# A minibinder against a carboxymuconolactone decarboxylase-like protein

The target is a carboxymuconolactone decarboxylase-like domain-containing protein from Bacteroidota.

Target sequence: METTLNFEIKTSENAPAASQSILAAAKKAYGFAPNLLGLMGNHPALLHAYWEGDNFLAKNSVLTPIERQVAFLSASYENNCHYCMAAHSTIGQMTKVPQDVIDALREGTTIPNAKLEALSQYVKATTVKRGRVSEEDIQNFLSAGFTQESMLEVITIVGFKVFTNYINYLAQTPVDAAFQANAWTPRS

Starting design: DDDDDDDDDELAQKLVALIFKLRQLAAENPDPGNKIIQKLLDIFIELYNENMDKNGIVVDIVI

The two are predicted to dock like this:
Amino acid sequence: METTLNFEIKTSENAPAASQSILAAAKKAYGFAPNLLGLMGNHPALLHAYWEGDNFLAKNSVLTPIERQVAFLSASYENNCHYCMAAHSTIGQMTKVPQDVIDALREGTTIPNAKLEALSQYVKATTVKRGRVSEEDIQNFLSAGFTQESMLEVITIVGFKVFTNYINYLAQTPVDAAFQANAWTPRS
Amino acid sequence: DDDDDDDDDELAQKLVALIFKLRQLAAENPDPGNKIIQKLLDIFIELYNENMDKNGIVVDIVI
């Protein structure tokens, strides 16, 4: 028997009880509940871990808002996530990440900013090597002006993108209309 | 005691929701003549960033 995966996009009205308040909060904050969060809502622990963790990170980050989007896009590019590439390209534009930086991240080419390129390479190394970064990876990152605390934040960001990039592949998350202008085709 | 911190956060959230709504409308109406939506997006994105810069507000978009 072929098993068809069927993760329903949940709402604040039909999700498990423990997911409902977050989905309502997202709808209030953004004007809609992103499909990603509706899918995570099938399992409250996943939704809570991501929502609460990322909200805390945003208020306690040692990276700038631009640097965080560069990191999110770098991890999502390596994990080949159609949804997060579209969403974080859109959010990057809203938070004034330069378009030539976004374009480089979407194409996998060199970022035309040395510090952002060093961040991206460290995030990609952490992602691809599953945390087993080399001494050279570490030295390149620190030499660019980042800190040991930044290294720990990269672990946090990569972990959050595991939560999002993995469910988006597994559930084939439909890209929300708000992100569609930045649709991104996964590499084969 | 007058606690108006929530007013600045509420403005930032309203701007985020408006920007996403305009992007949704642009995607649902891909008419080449929807330049008005793009101009409104530019205006509201600029207002969003000015509010964030002035007030140090970070509205996290958890996605």

The 63-residue binder meets the target with two helices and a C-terminal tail. On the first helix, F20 lies against the target's Y30, F32, M94, A178 and F179, while the second helix reaches target M94 and K96. The tail, D60 to I63, combines backbone hydrogen bonds with mostly hydrophobic side-chain contacts.

All structures and changes in binding described here are computed, and none has been checked by experiment. Each mutant is built on and compared with the current lead, initially the starting design.

## The end of the tail and the first helix

What does I63R do? The binder's terminal isoleucine touches target P34, Y83, A87, I91 and F179, and its backbone hydrogen-bonds to Y50, H88 and K161.

Prediction: binding is reduced. Arginine keeps the backbone bonds to Y50 and K161 but packs only against H88, and binder V62 loses target Y50 and W51. A long, charged side chain probably fits this largely nonpolar pocket poorly.

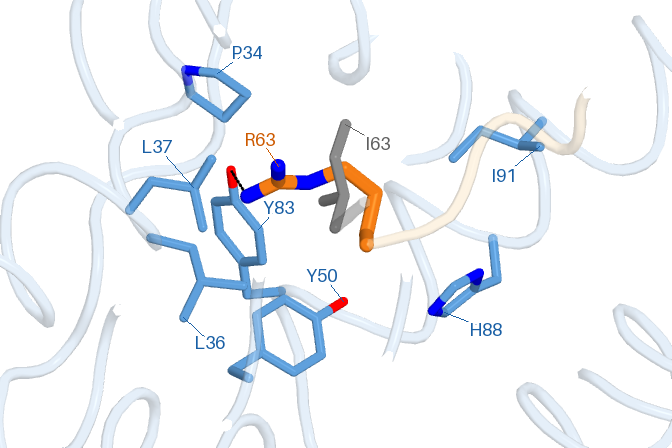
I63R near target P34, Y50, Y83 and H88, with the old side chain gray, the new one orange and target residues blue. In every panel, a dashed line is a polar contact in that particular model; only those that persist from model to model count as bonds in the text.

What about F20V together with I63V? Both shorten hydrophobic side chains, one lying against target Y30, F32 and M94, the other in the terminal pocket.

Prediction: the mutant comes out far behind. No reliable binding arrangement emerges. Losing the broad phenyl ring is a plausible cause, but this pair alone cannot assign the blame.

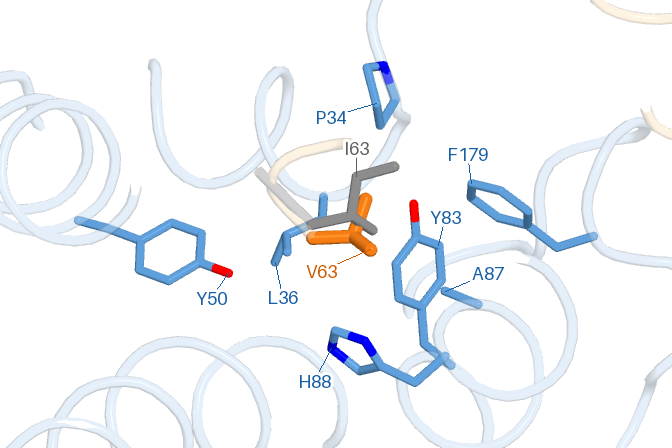
I63V with target P34, Y50, A87 and F179.

How do I19Q and V62I fare? Binder I19 touches target M94, while V62 rests against Y50, W51 and D54 and bonds to Y30 through its backbone.

Prediction: binding is essentially unchanged, and the starting design stays. Both residues keep their contacts, and I62 adds target N55. Binder D53 gains a salt bridge to target K96, while I45 and N49 lose target M94 and D60 loses its bond to Y30. Gains and losses may cancel.

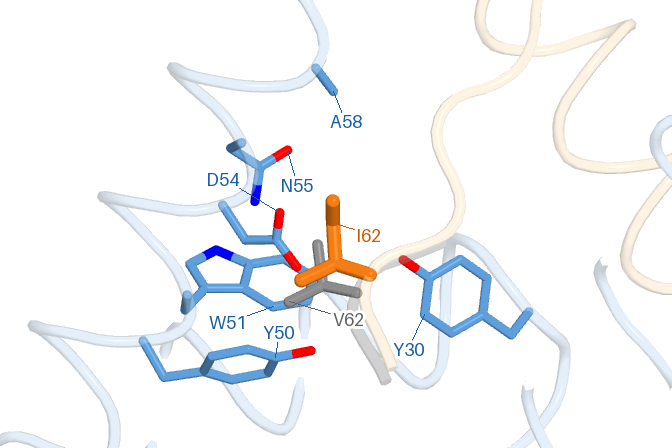
V62I with target Y50, W51, D54 and N55.

And I63V alone? It removes one carbon from the side chain lying among target P34, Y83, A87, I91 and F179.

Prediction: binding is improved, and this mutant becomes the current lead. Valine retains P34, A87 and F179 and the backbone bonds to Y50 and K161. It gives up Y83, I91 and the H88 bond, but binder D60 gains a hydrogen bond to the backbone of target N55. A smaller residue may let the tail settle more comfortably. The result also points to F20V as the liability in the earlier pair.

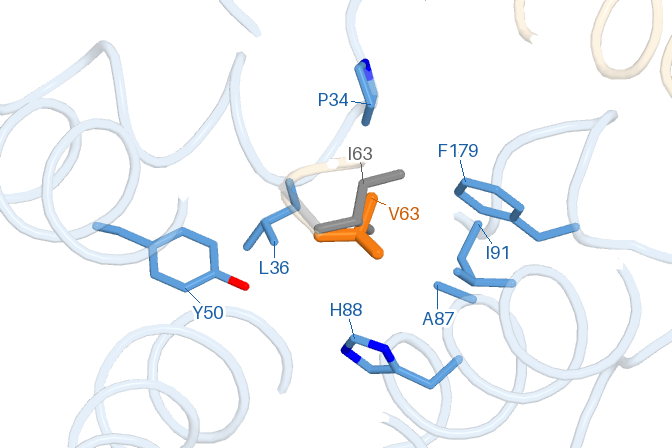
I63V with target P34, A87, H88, I91 and F179.

## Around target Y30

What happens with I61A? The binder's isoleucine sits against target Y30, I91 and M94.

Prediction: the mutant binds much more weakly. Alanine still touches Y30 and I91 but not M94. Binder A17 loses target Y30, and D60 loses D54 and N55. A lone methyl group probably leaves too much space unfilled to steady the tail.

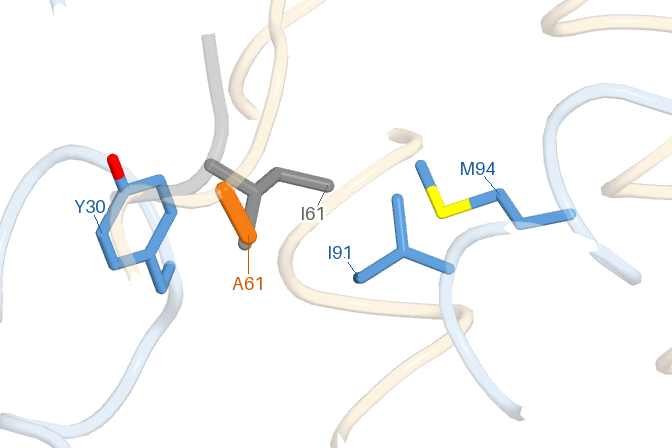
I61A with target Y30, I91 and M94.

How does V62L compare? The valine being replaced contacts target Y50, W51 and D54.

Prediction: affinity is expected to fall. Leucine keeps these partners and adds N55, while binder Y48 gains target M94 and V63 gains H88. However, binder A17, F20 and D60 lose target Y30, M94 and D54, respectively. Since isoleucine was tolerated in a pair, branching position may matter more than size.

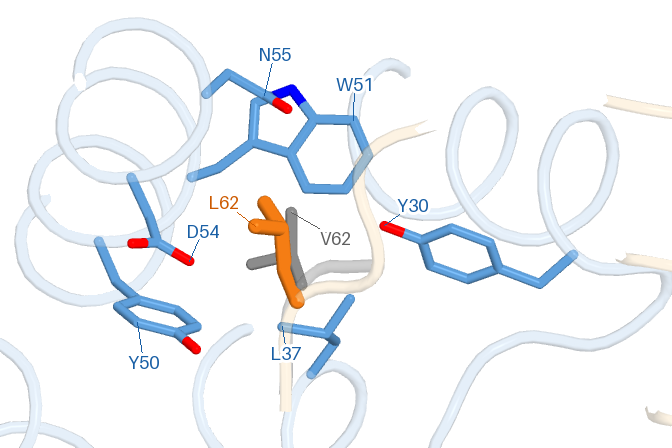
V62L with target Y50, W51, D54 and N55.

What if A17W accompanies F20V? Both binder positions touch target Y30, and F20 also covers F32, M94, A178 and F179. The large ring and the small side chain effectively trade places.

Prediction: binding is greatly reduced. The model cannot place the binder with confidence. Tryptophan may crowd Y30 while valine leaves a gap, although their effects cannot be separated here.

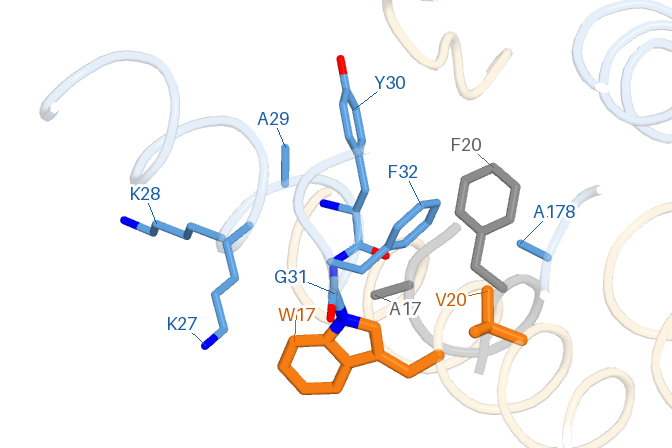
A17W and F20V with target A29, Y30, F32 and A178.

## The tail and the second helix

What follows from I36K with D60R? Binder I36 has no lasting target contact. D60 touches target A58, bonds to Y30 and N55, and lies against the similarly charged D54.

Prediction: the pair comes out behind. K36 stays clear of the target. R60 keeps Y30 and A58 but loses D54 and N55 and approaches target K59, perhaps exchanging one repulsion for another. I36K could also disturb the binder's own fold.

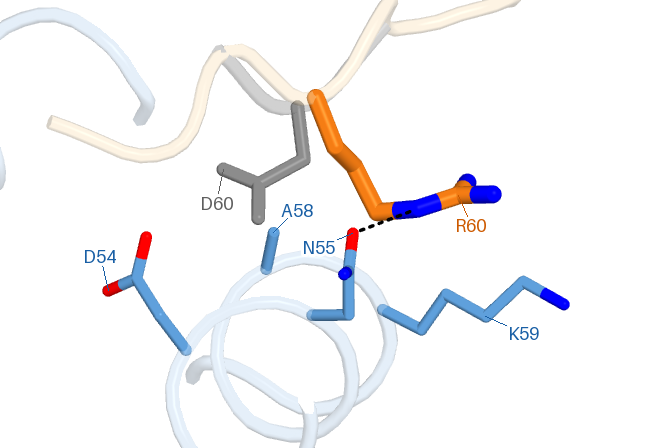
D60R with target D54, N55, A58 and K59.

Now, what of D53F with V62Q? Binder D53 makes no consistent contact in the current lead, whereas V62 lies against target Y50, W51 and D54.

Prediction: a large loss of affinity is expected. F53 finds no steady partner. Q62 hydrogen-bonds to the backbone of W51 and touches N55 but leaves Y50. Binder A17 loses target Y30, and D60 loses D54 and N55. A polar group may be a poor replacement beside aromatic rings, though D53F could contribute.

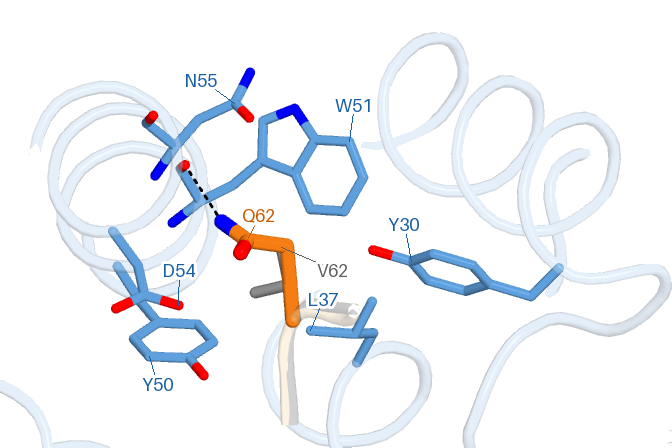
V62Q with target Y50, W51, D54 and N55.

What does I61E bring? It puts a carboxylate where the binder's isoleucine meets target Y30, I91 and M94.

Prediction: the mutant falls far behind. No dependable bound structure is found. Burying a charge among these side chains would mean stripping away its water, which is probably too costly.

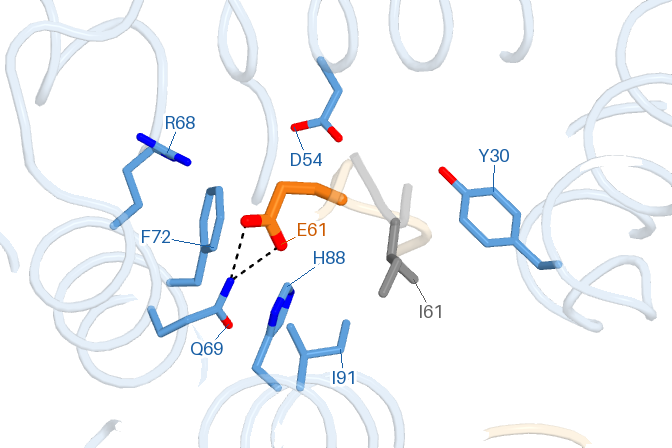
I61E with target Y30, D54, H88 and I91.

How about V62N? An amide of similar size replaces the binder's valine beside target Y50, W51 and D54.

Prediction: binding is weaker. Asparagine preserves those contacts and hydrogen-bonds to target N55 and the backbone of W51, while binder D60 loses its own bond to N55. The new bonds apparently do not repay the loss of a branched, nonpolar surface.

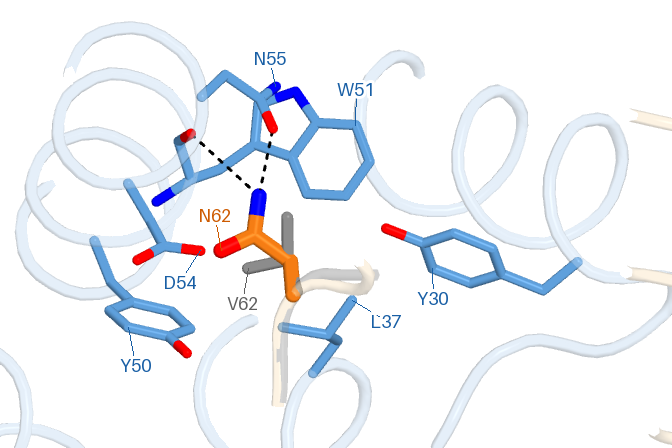
V62N with target Y50, W51, D54 and N55.

Does I61L make a difference? It moves a branch without changing the size of the side chain facing target Y30, I91 and M94.

Prediction: binding is reduced. Leucine touches the same residues, but binder A17 loses target Y30 as Q13 gains A29. The contacts explain little, though branching next to the backbone may help hold the tail's shape.

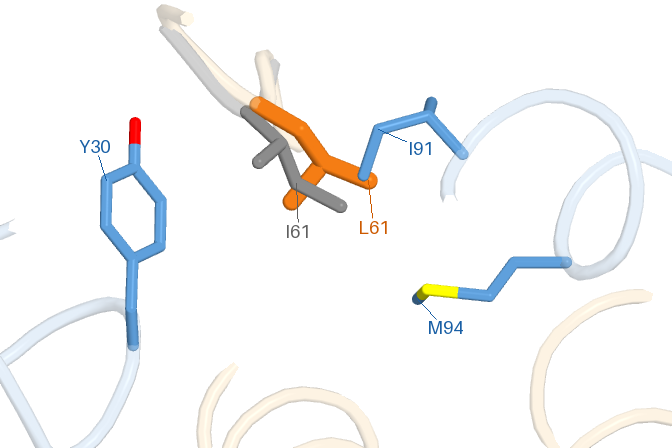
I61L with target Y30, I91 and M94.

What is the effect of D60L? It removes the binder's negative charge beside target D54, at a position that also contacts Y30, N55 and A58.

Prediction: the mutant binds more weakly. Leucine keeps the backbone bond to Y30 and touches N55, A58 and K59, but the hydrogen bond to N55 disappears. As with arginine, aspartate's short, polar fit may be worth more than relief from repulsion.

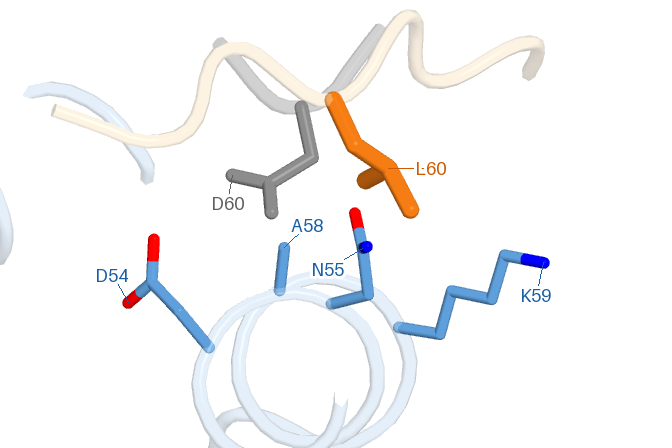
D60L with target D54, N55, A58 and K59.

## The helices and the patch at target M94

How does A17D fare? The binder's alanine presents just a methyl group to target Y30.

Prediction: binding is sharply reduced. The binder has no convincing placement on the target. Together with the mutant containing A17W, this suggests a tight spot with little room for charge or bulk.

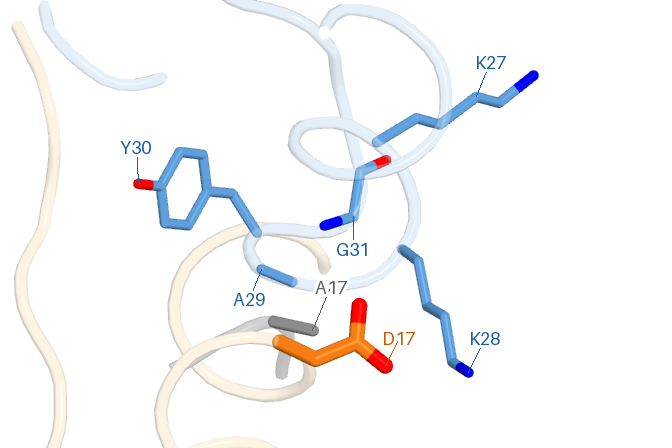
A17D with target K28, A29, Y30 and G31.

What about N49I with I61V? Binder N49 touches target K96 and hydrogen-bonds to the backbone of M94, while I61 contacts Y30, I91 and M94.

Prediction: the pair comes out ahead and becomes the current lead. I49 keeps K96, V61 keeps Y30 and I91, and both release M94. Binder M52 gains target T95 and K96, while D60 loses D54 and N55. The second helix may sit better, and valine preserves the branching that alanine and leucine lack, but neither mutation can be credited alone.

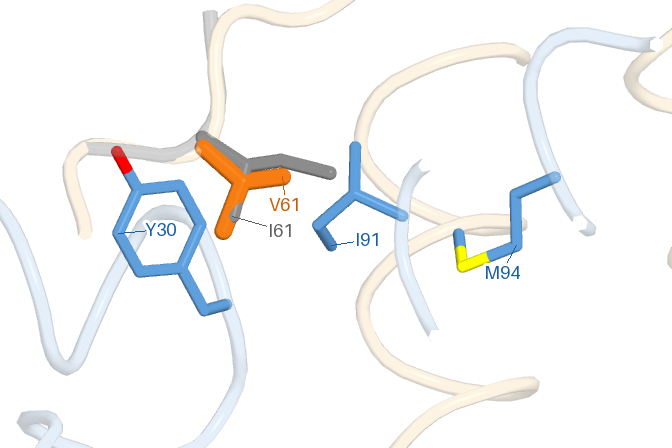
I61V with target Y30, I91 and M94.

What do D9E and R23K do together? Binder D9 has no regular target partner, and R23 rests against target T90 and A178. Both mutations conserve charge.

Prediction: affinity is expected to rise, and this mutant becomes the current lead. E9 stays off the interface and K23 touches the same residues, so the contacts do not explain the gain. Glutamate's greater preference for helices may help, but neither mutation was tried separately.

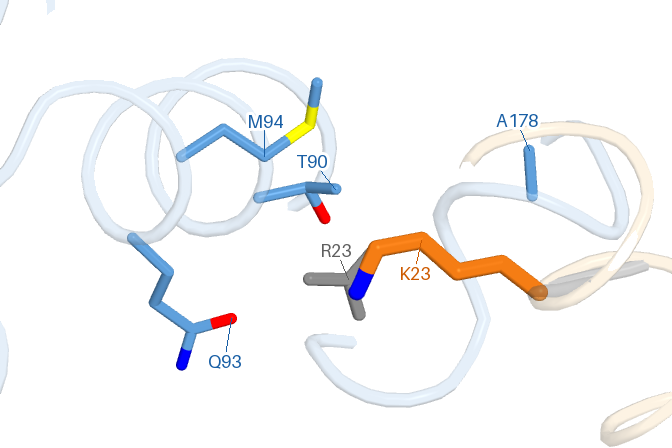
R23K with target T90, Q93, M94 and A178.

## What the target wants

The best design carries D9E, R23K, N49I, I61V and I63V. It is predicted to bind much more tightly than the starting design, with a confidently modelled interface.

Final design: DDDDDDDDEELAQKLVALIFKLKQLAAENPDPGNKIIQKLLDIFIELYIENMDKNGIVVDVVV

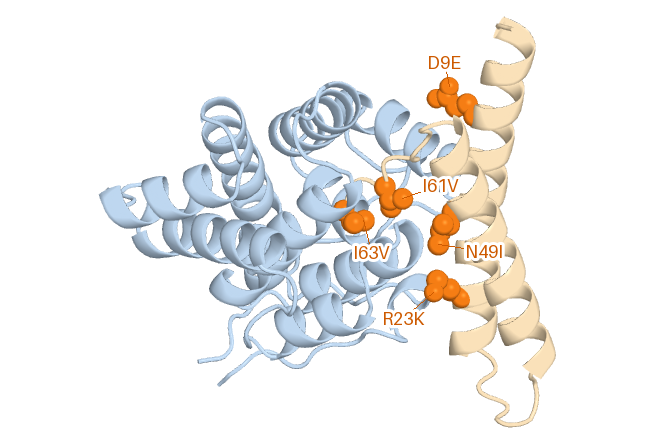
The whole final complex, with the target pale blue, the binder pale orange and side chains that differ from the start as orange spheres.

The predictions favor a tail of compact hydrophobic residues branched next to the backbone. Binder V61 meets target Y30 and I91, V62 meets Y50 and W51, and V63 meets P34, A87 and F179, while backbone bonds hold Y30 and K161. Aspartate is preferred at binder position 60, despite the nearby target D54.

On the first helix, the predictions favor a small A17 against target Y30 and an aromatic F20 across Y30, F32, M94 and F179, although F20 was only changed in pairs. Binder K23 lies against target T90 and A178. On the second helix, I49 and M52 pack against target K96, and D53 forms a salt bridge with it.

The changes to avoid, as modelled, are charge at binder positions 17, 61 or 63, amides at 62, leucine at 60, 61 or 62, and shrinking 61 to alanine. Against this target, close fit appears to count for more than extra contacts.